# Designing a nanobody against a DUF7668 domain

The site on this DUF7668 domain-containing protein from Pseudomonadota poses a mixed chemical problem. It is built mostly from loops, with aliphatic side chains, prolines and a tryptophan alongside glutamates and an arginine. A binder has to cover the nonpolar surface without stranding charges or backbone groups that water would otherwise satisfy.

Target sequence: MQSMDCAAVDLVKHVVELLVAGEFDAAAQVASYSRLSAEDIAEAIRSYGCILINPPSHVWQELDVISVAIAAQPTWSVVCNLWTLEEGRSDLSLVCTIAMPAGIDGPSIEIDGIYVR

Starting nanobody (VHH): DVQLVESGGGLVQPGGSLRLSCAYSGSTSNIILMDWYRQAPGKERELVAGIGIGPRPPADSTNYADSVKGRFTISRDSAKNTVYLQMNSLKPEDTAVYYCNAVVLRGNNADDYWGQGTQVTVSS

Predicted structure:
Amino acid sequence: MQSMDCAAVDLVKHVVELLVAGEFDAAAQVASYSRLSAEDIAEAIRSYGCILINPPSHVWQELDVISVAIAAQPTWSVVCNLWTLEEGRSDLSLVCTIAMPAGIDGPSIEIDGIYVR
Amino acid sequence: DVQLVESGGGLVQPGGSLRLSCAYSGSTSNIILMDWYRQAPGKERELVAGIGIGPRPPADSTNYADSVKGRFTISRDSAKNTVYLQMNSLKPEDTAVYYCNAVVLRGNNADDYWGQGTQVTVSS
């Protein structure tokens, strides 16, 4: 594996759009599983102290993706730099796990964290 | 609409220098960031350097890819609507098409515009 399905990329993009819009409950619900509550997500972004913006379109062709070789099903770890009004491309990152579960016709996403890198 | 025109590419020997220019025009008031990217044959496009236009990101704030730190310098002349990439101590690994990119902010959305690219070839 070196690239994710377009549907998987779209799912990451959708989560980022929700974060930018401040829709943290929706972001947590889009994930089939989230290690962070909506409140945890909100606090991570608030404590960073910058205003999120949606990134330019080229970002979605350049995501940092690592295949998780030991997983029971096709699985990728994704790091997505968030963009802010103050910085443009920021040090704040969304870290998520994308999987292709057996018996389901689409990707699932888990929000693992929001970190300064 | 933003138009970007790169210039200054060419053939240079290892250890040499080139200065790339990117003139930008059109609806430039919403530009927040100007970047240089490069793409070598068979490789993914990568960010080389970026410069803030201000007030956010702060005017003349800069960032660089690790592979070019200390060798390349991004700068701008706001009166001429031009961004420069001074490339010193060039290596064969720097061979690529270099693209200027302008990031424009509209509400909560960033959008971008690309130039046509300028070829830089570092070869003995």

All structures and binding outcomes here are computed, not measured. Numbering is sequential along each chain and follows no antibody scheme. Each variant is made from the template, meaning the best design so far.

1. The mutation p.Ile32Phe replaces a CDR1 residue that has no stable contact with the target. The variant is predicted to bind more tightly than the starting design and becomes the template. Phe32 rests against target Ile53 and Gly88, so the longer ring probably spans a gap that isoleucine leaves open.

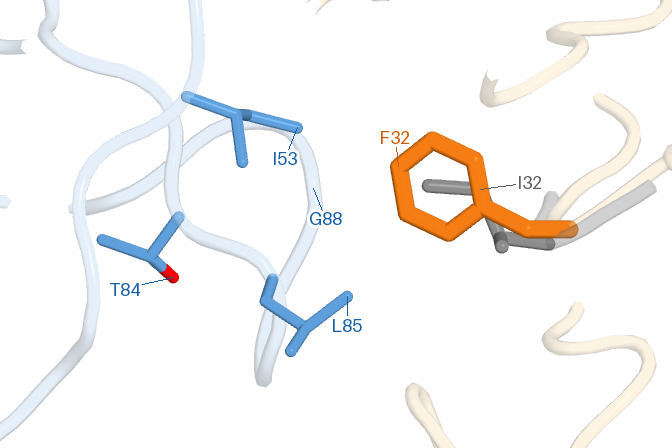
The p.Ile32Phe site, with the old side chain gray, the new one orange, and target Ile53, Thr84, Leu85 and Gly88 blue. In every panel, a dashed line is a polar contact in that particular model; the text follows the consensus of the predictions, so the two can differ.

2. Next door in CDR1, p.Leu33Ser shortens a leucine that lies against target Trp83. If this mutation is made, the nanobody is expected to bind far worse. No reliable binding arrangement emerges, presumably because a small hydroxyl side chain cannot replace leucine's nonpolar cover of the indole.

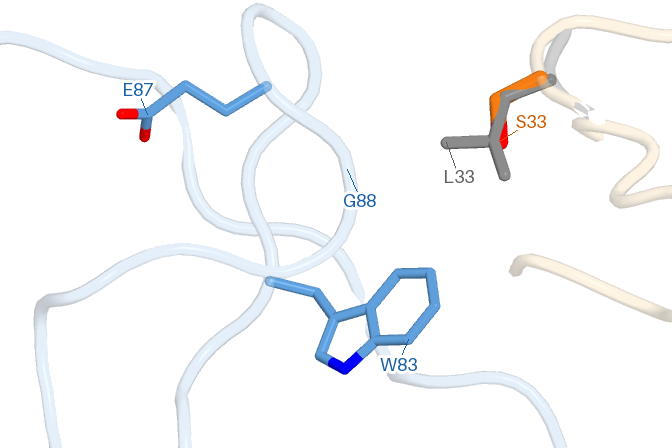
The p.Leu33Ser site with target Trp83, Glu87 and Gly88.

3. With p.Leu33Tyr, an aromatic ring replaces the same leucine on target Trp83. Swapped into the template, it impairs predicted binding. Tyr33 only grazes target Trp83, Glu87, Gly88 and Arg89. Taken with serine, this suggests that the position needs a nonpolar side chain of about leucine's size and shape.

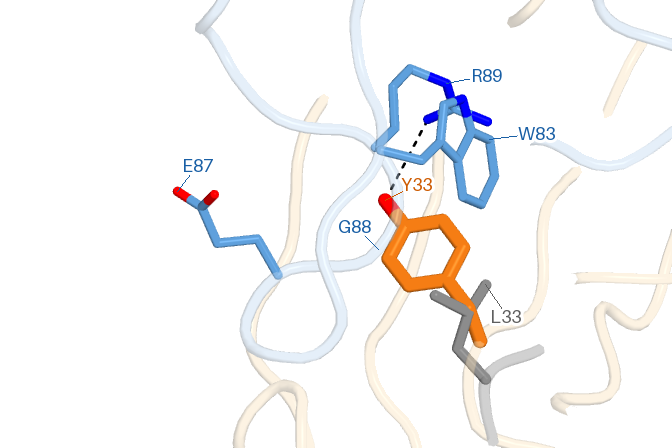
The p.Leu33Tyr site with target Trp83, Glu87, Gly88 and Arg89.

4. In p.Arg56Gln/p.Leu105Phe, the CDR2 arginine being replaced contacts target Leu85 and forms a salt bridge with Glu86, while the CDR3 leucine touches target Ile53. According to the model, the pair greatly decreases binding. The complex is too uncertain to read contacts from; lost charge pairing or crowding by the ring could each contribute.

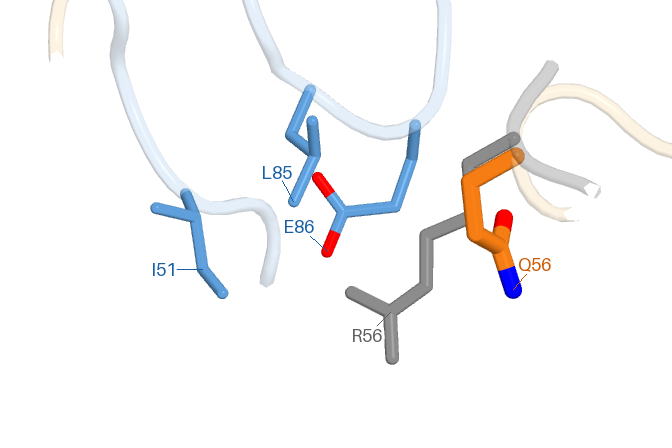
The p.Arg56Gln site with target Ile51, Leu85 and Glu86.

5. The variant p.Leu33Tyr/p.Asp112Tyr changes the leucine on target Trp83 and a CDR3 aspartate lying against target Pro56 and His58. Its affinity is estimated to be far below the template's, with no dependable placement. It fares worse than Tyr33 alone, which suggests that the bulky Tyr112 adds a penalty.

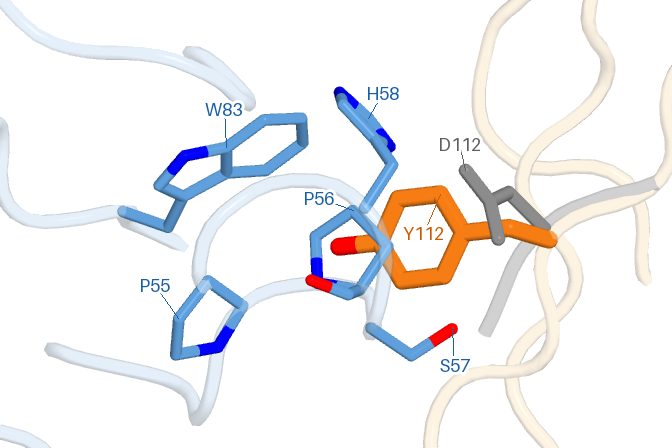
The p.Asp112Tyr site, laid onto the template's pose, with target Pro56, Ser57 and His58.

6. Through p.Leu33Tyr/p.Asn108Trp, the leucine on target Trp83 changes along with CDR3 Asn108, whose backbone hydrogen-bonds to that of target Asn54. Predicted affinity falls steeply, and the nanobody finds no clear position. Tyr33 is already a liability, and the large indole may also disturb the backbone pairing.

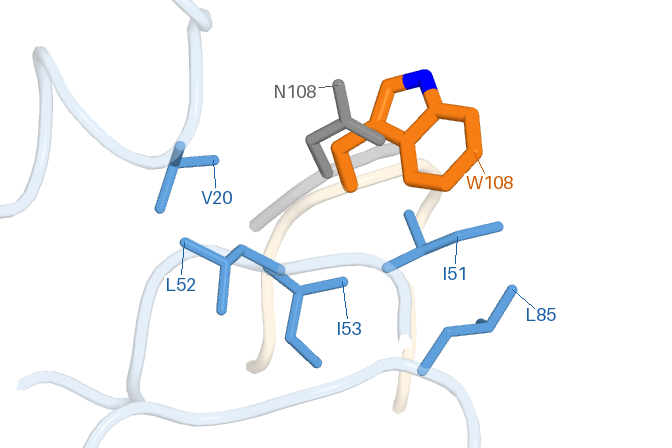
The p.Asn108Trp site with target Val20, Ile51, Leu52 and Ile53.

7. The pair p.Pro58Phe/p.Asp111Ile alters CDR2 and CDR3 residues that only brush target Glu86 and Pro56, respectively. The variant is predicted to bind much more loosely than the template. It yields no trustworthy complex, and such marginal contacts do not explain the loss; altered loop conformation is one possibility.

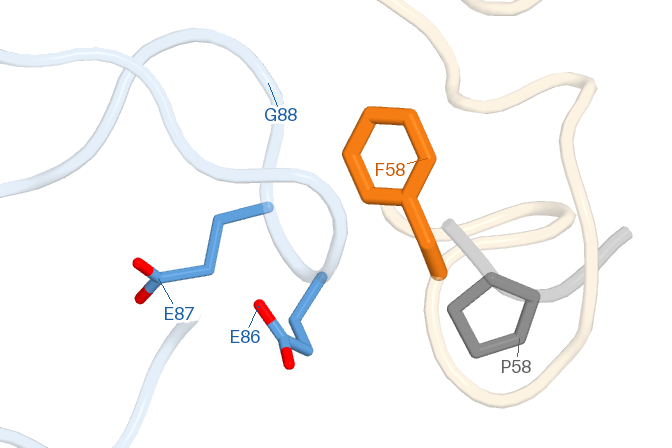
The p.Pro58Phe site with target Glu86, Glu87 and Gly88.

8. Both CDR3 residues replaced in p.Asn108Arg/p.Ala110Leu pair through their backbones with target Asn54, and Ala110 also sits against target Pro55 and Pro56. With these mutations, binding is expected to be far worse. No convincing interface forms, perhaps because larger side chains keep the backbones apart.

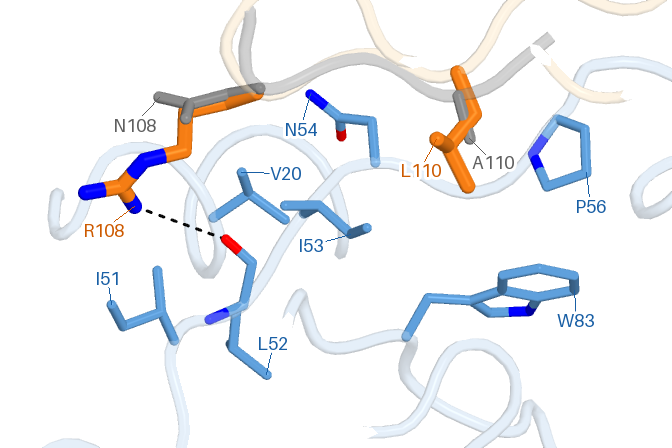
The p.Asn108Arg/p.Ala110Leu sites with target Val20, Ile53, Asn54, Pro56 and Trp83.

9. The same two partners of target Asn54 change in p.Asn108Val/p.Ala110Leu. Introduced into the template, they severely impair modelled binding, and the docking is again unresolved. Suspicion falls on the shared Leu110, although it is not tested alone.

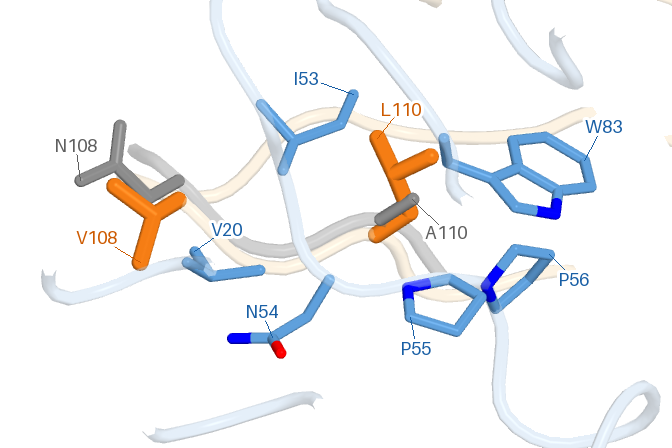
The p.Asn108Val/p.Ala110Leu sites with target Val20, Ile53, Asn54, Pro55 and Pro56.

10. In p.Gly52Phe/p.Asn108Val, a CDR2 glycine without persistent contacts changes together with the asparagine paired to target Asn54. The model indicates increased binding, and this becomes the template. Phe52 lies along target Glu86, Glu87 and Gly88, while Val108 keeps the backbone bond and adds target Val20 and Ile53. Binder Val103 gains target Pro56, but binder Arg56 loses its contacts, salt bridge included. The new packing apparently outweighs that loss, though the credit cannot be divided. Valine's acceptance here further implicates Leu110 in the previous variant.

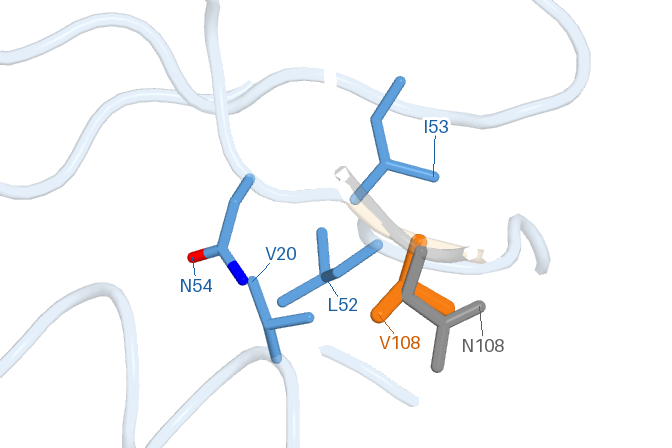
The p.Asn108Val site with target Val20, Leu52, Ile53 and Asn54.

11. The variant p.Asn109Trp/p.Asp112Thr replaces two polar CDR3 residues: Asn109 hydrogen-bonds to target Asn54, while Asp112 touches target Pro56 and now bonds to Ser57 and His58. Its estimated affinity is much lower than the template's, with no well-defined complex. Lost hydrogen bonds or tryptophan's bulk could be responsible.

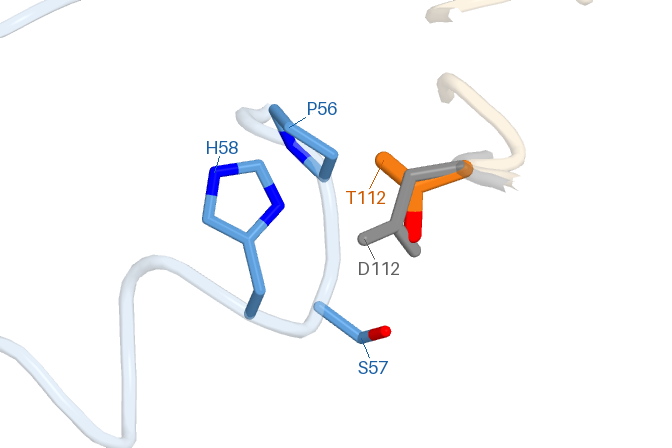
The p.Asp112Thr site, laid onto the template's pose, with target Pro56, Ser57 and His58.

12. Through p.Phe52Gly/p.Val103Ala, the binder exchanges the ring on target Glu86 to Gly88 and the CDR3 valine on target Pro56 and Trp83 for smaller residues. Computed affinity drops sharply, and no credible arrangement remains. Earlier templates manage with Gly52, so trimming Val103 probably contributes.

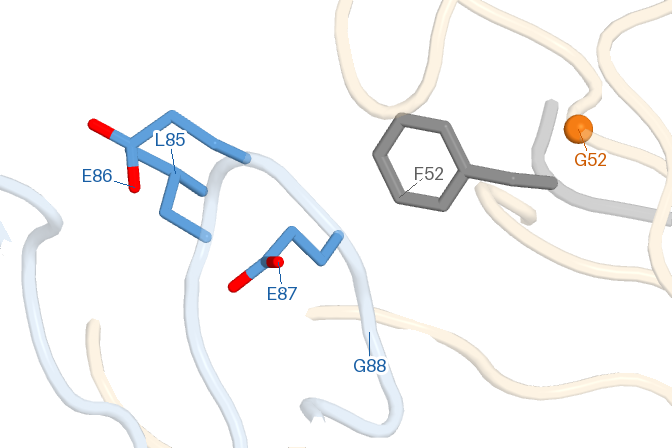
The p.Phe52Gly site with target Leu85, Glu86, Glu87 and Gly88.

13. The pair p.Arg56Lys/p.Val108Leu changes the now disengaged arginine and the valine on target Val20, Ile53 and Asn54. Binding is predicted to be tighter, and both mutations enter the template. Lys56 makes no lasting contact, Leu108 holds target Ile53 and the Asn54 backbone, and framework Tyr37 gains a hydrogen bond to target Arg89. Leucine may fit the nonpolar patch better, but the contacts do not clearly explain the gain.

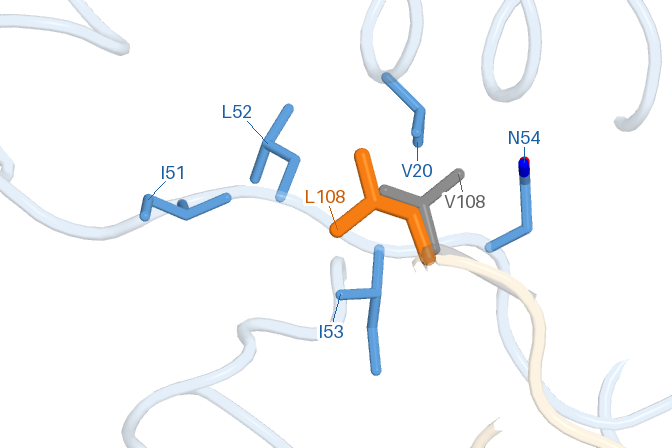
The p.Val108Leu site with target Val20, Ile51, Ile53 and Asn54.

14. In CDR3, p.Asn101Val/p.Asp112Ala replaces an asparagine that skims target His58 and the aspartate that contacts target Pro56 and His58 and bonds to Ser57. With both made, the nanobody is expected to bind better, and this becomes the template. Val101 and Ala112 touch the target only lightly, and the bond from binder Tyr37 to target Arg89 disappears. Contacts do not account for the improvement; there may be less cost in stripping water from polar groups.

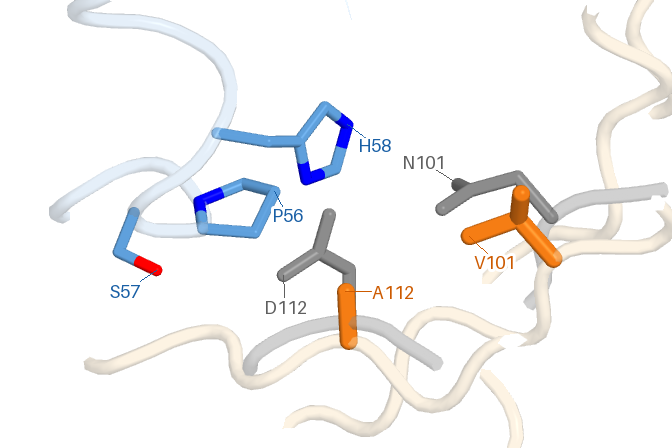
The p.Asn101Val/p.Asp112Ala sites with target Pro56, Ser57 and His58.

15. The pair p.Leu108Arg/p.Ala110Leu returns to the backbone partners of target Asn54, with Leu108 now against target Val20 and Ile53, and Ala110 against Pro55 and Pro56. Placed in the template, it weakens predicted binding. Leu110 reaches target Ile53, Pro55, Pro56 and Trp83, and binder Phe32 also gains Trp83. However, Arg108 has no stable partner, binder Leu105 leaves target Ile53, and binder residues 108 to 110 all lose their bonds to Asn54. Extra packing seems a poor exchange for those hydrogen bonds.

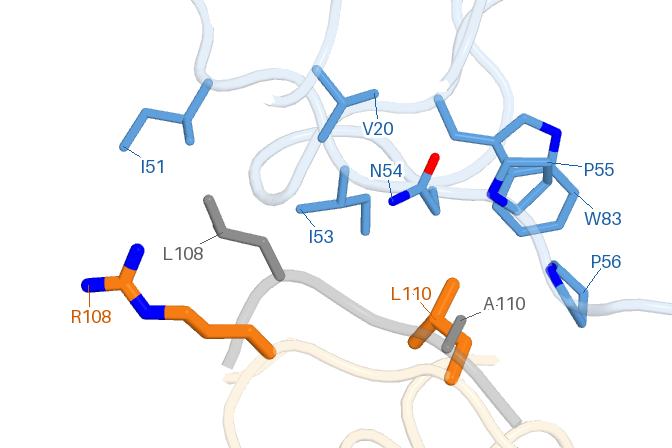
The p.Leu108Arg/p.Ala110Leu sites with target Val20, Ile53, Asn54, Pro56 and Trp83.

16. The variant p.Phe32Ile/p.Leu108Asn restores two starting residues, replacing the ring on target Ile53, Leu85 and Gly88 and the leucine on target Val20 and Ile53. Its affinity is estimated to be lower than the template's. Ile32 scarcely reaches Ile53, Asn108 keeps only the backbone bond, and binder Val103 loses target Pro56. Thinner nonpolar cover around Ile53 is the likely cause.

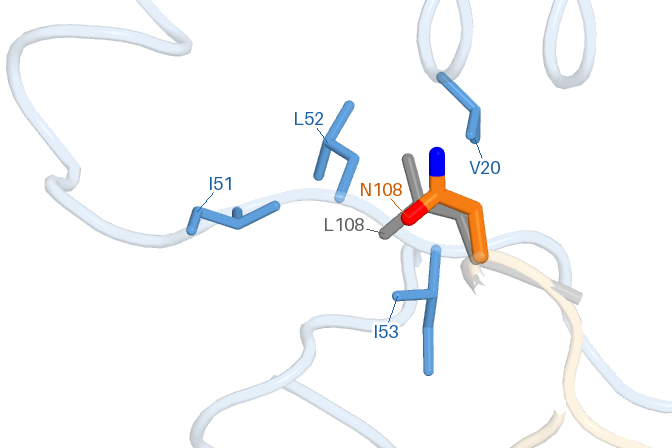
The p.Leu108Asn site with target Val20, Ile51, Leu52 and Ile53.

The best design is variant 14, which carries p.Ile32Phe/p.Gly52Phe/p.Arg56Lys/p.Asn101Val/p.Asn108Leu/p.Asp112Ala. It is predicted to bind far better than the starting nanobody, with a confidently modelled interface.

Final sequence: DVQLVESGGGLVQPGGSLRLSCAYSGSTSNIFLMDWYRQAPGKERELVAGIFIGPKPPADSTNYADSVKGRFTISRDSAKNTVYLQMNSLKPEDTAVYYCVAVVLRGLNADAYWGQGTQVTVSS

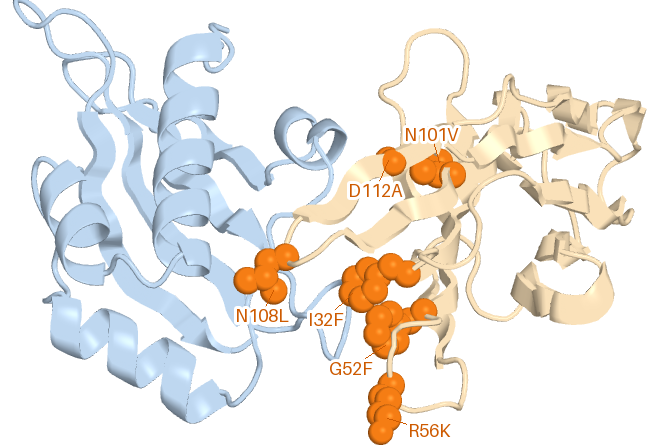
The final complex, with the target pale blue, the binder pale orange and side chains that differ from the start as orange spheres.

The predictions favor nonpolar packing around an intact backbone pairing. Binder residues 108 and 110 pair with the backbone of target Asn54, supported by a hydrogen bond from Asn109. The best designs have an aliphatic residue at 108, facing target Val20 and Ile53, and a small alanine at 110. Binder Phe32 and Leu105 also cover Ile53, Leu33 suits target Trp83, Val103 meets target Pro56, and Phe52 lies along the target's Glu86 to Gly88 loop.

Around this core, framework Tyr37 hydrogen-bonds to target His58 and Glu62, and framework Trp114 rests on His58. Binder Asp35 forms a salt bridge with target Arg89, which binder Leu47 also touches. None of these supporting residues is tested by mutation.

The changes to avoid, by these predictions, are serine or tyrosine at binder position 33 and, on the evidence of paired mutations only, leucine at 110, arginine at 108 and tryptophan at 108 or 109. The salt bridge from binder Arg56 and the hydrogen bonds from Asp112 appear dispensable, whereas every favored design keeps its hold on target Asn54.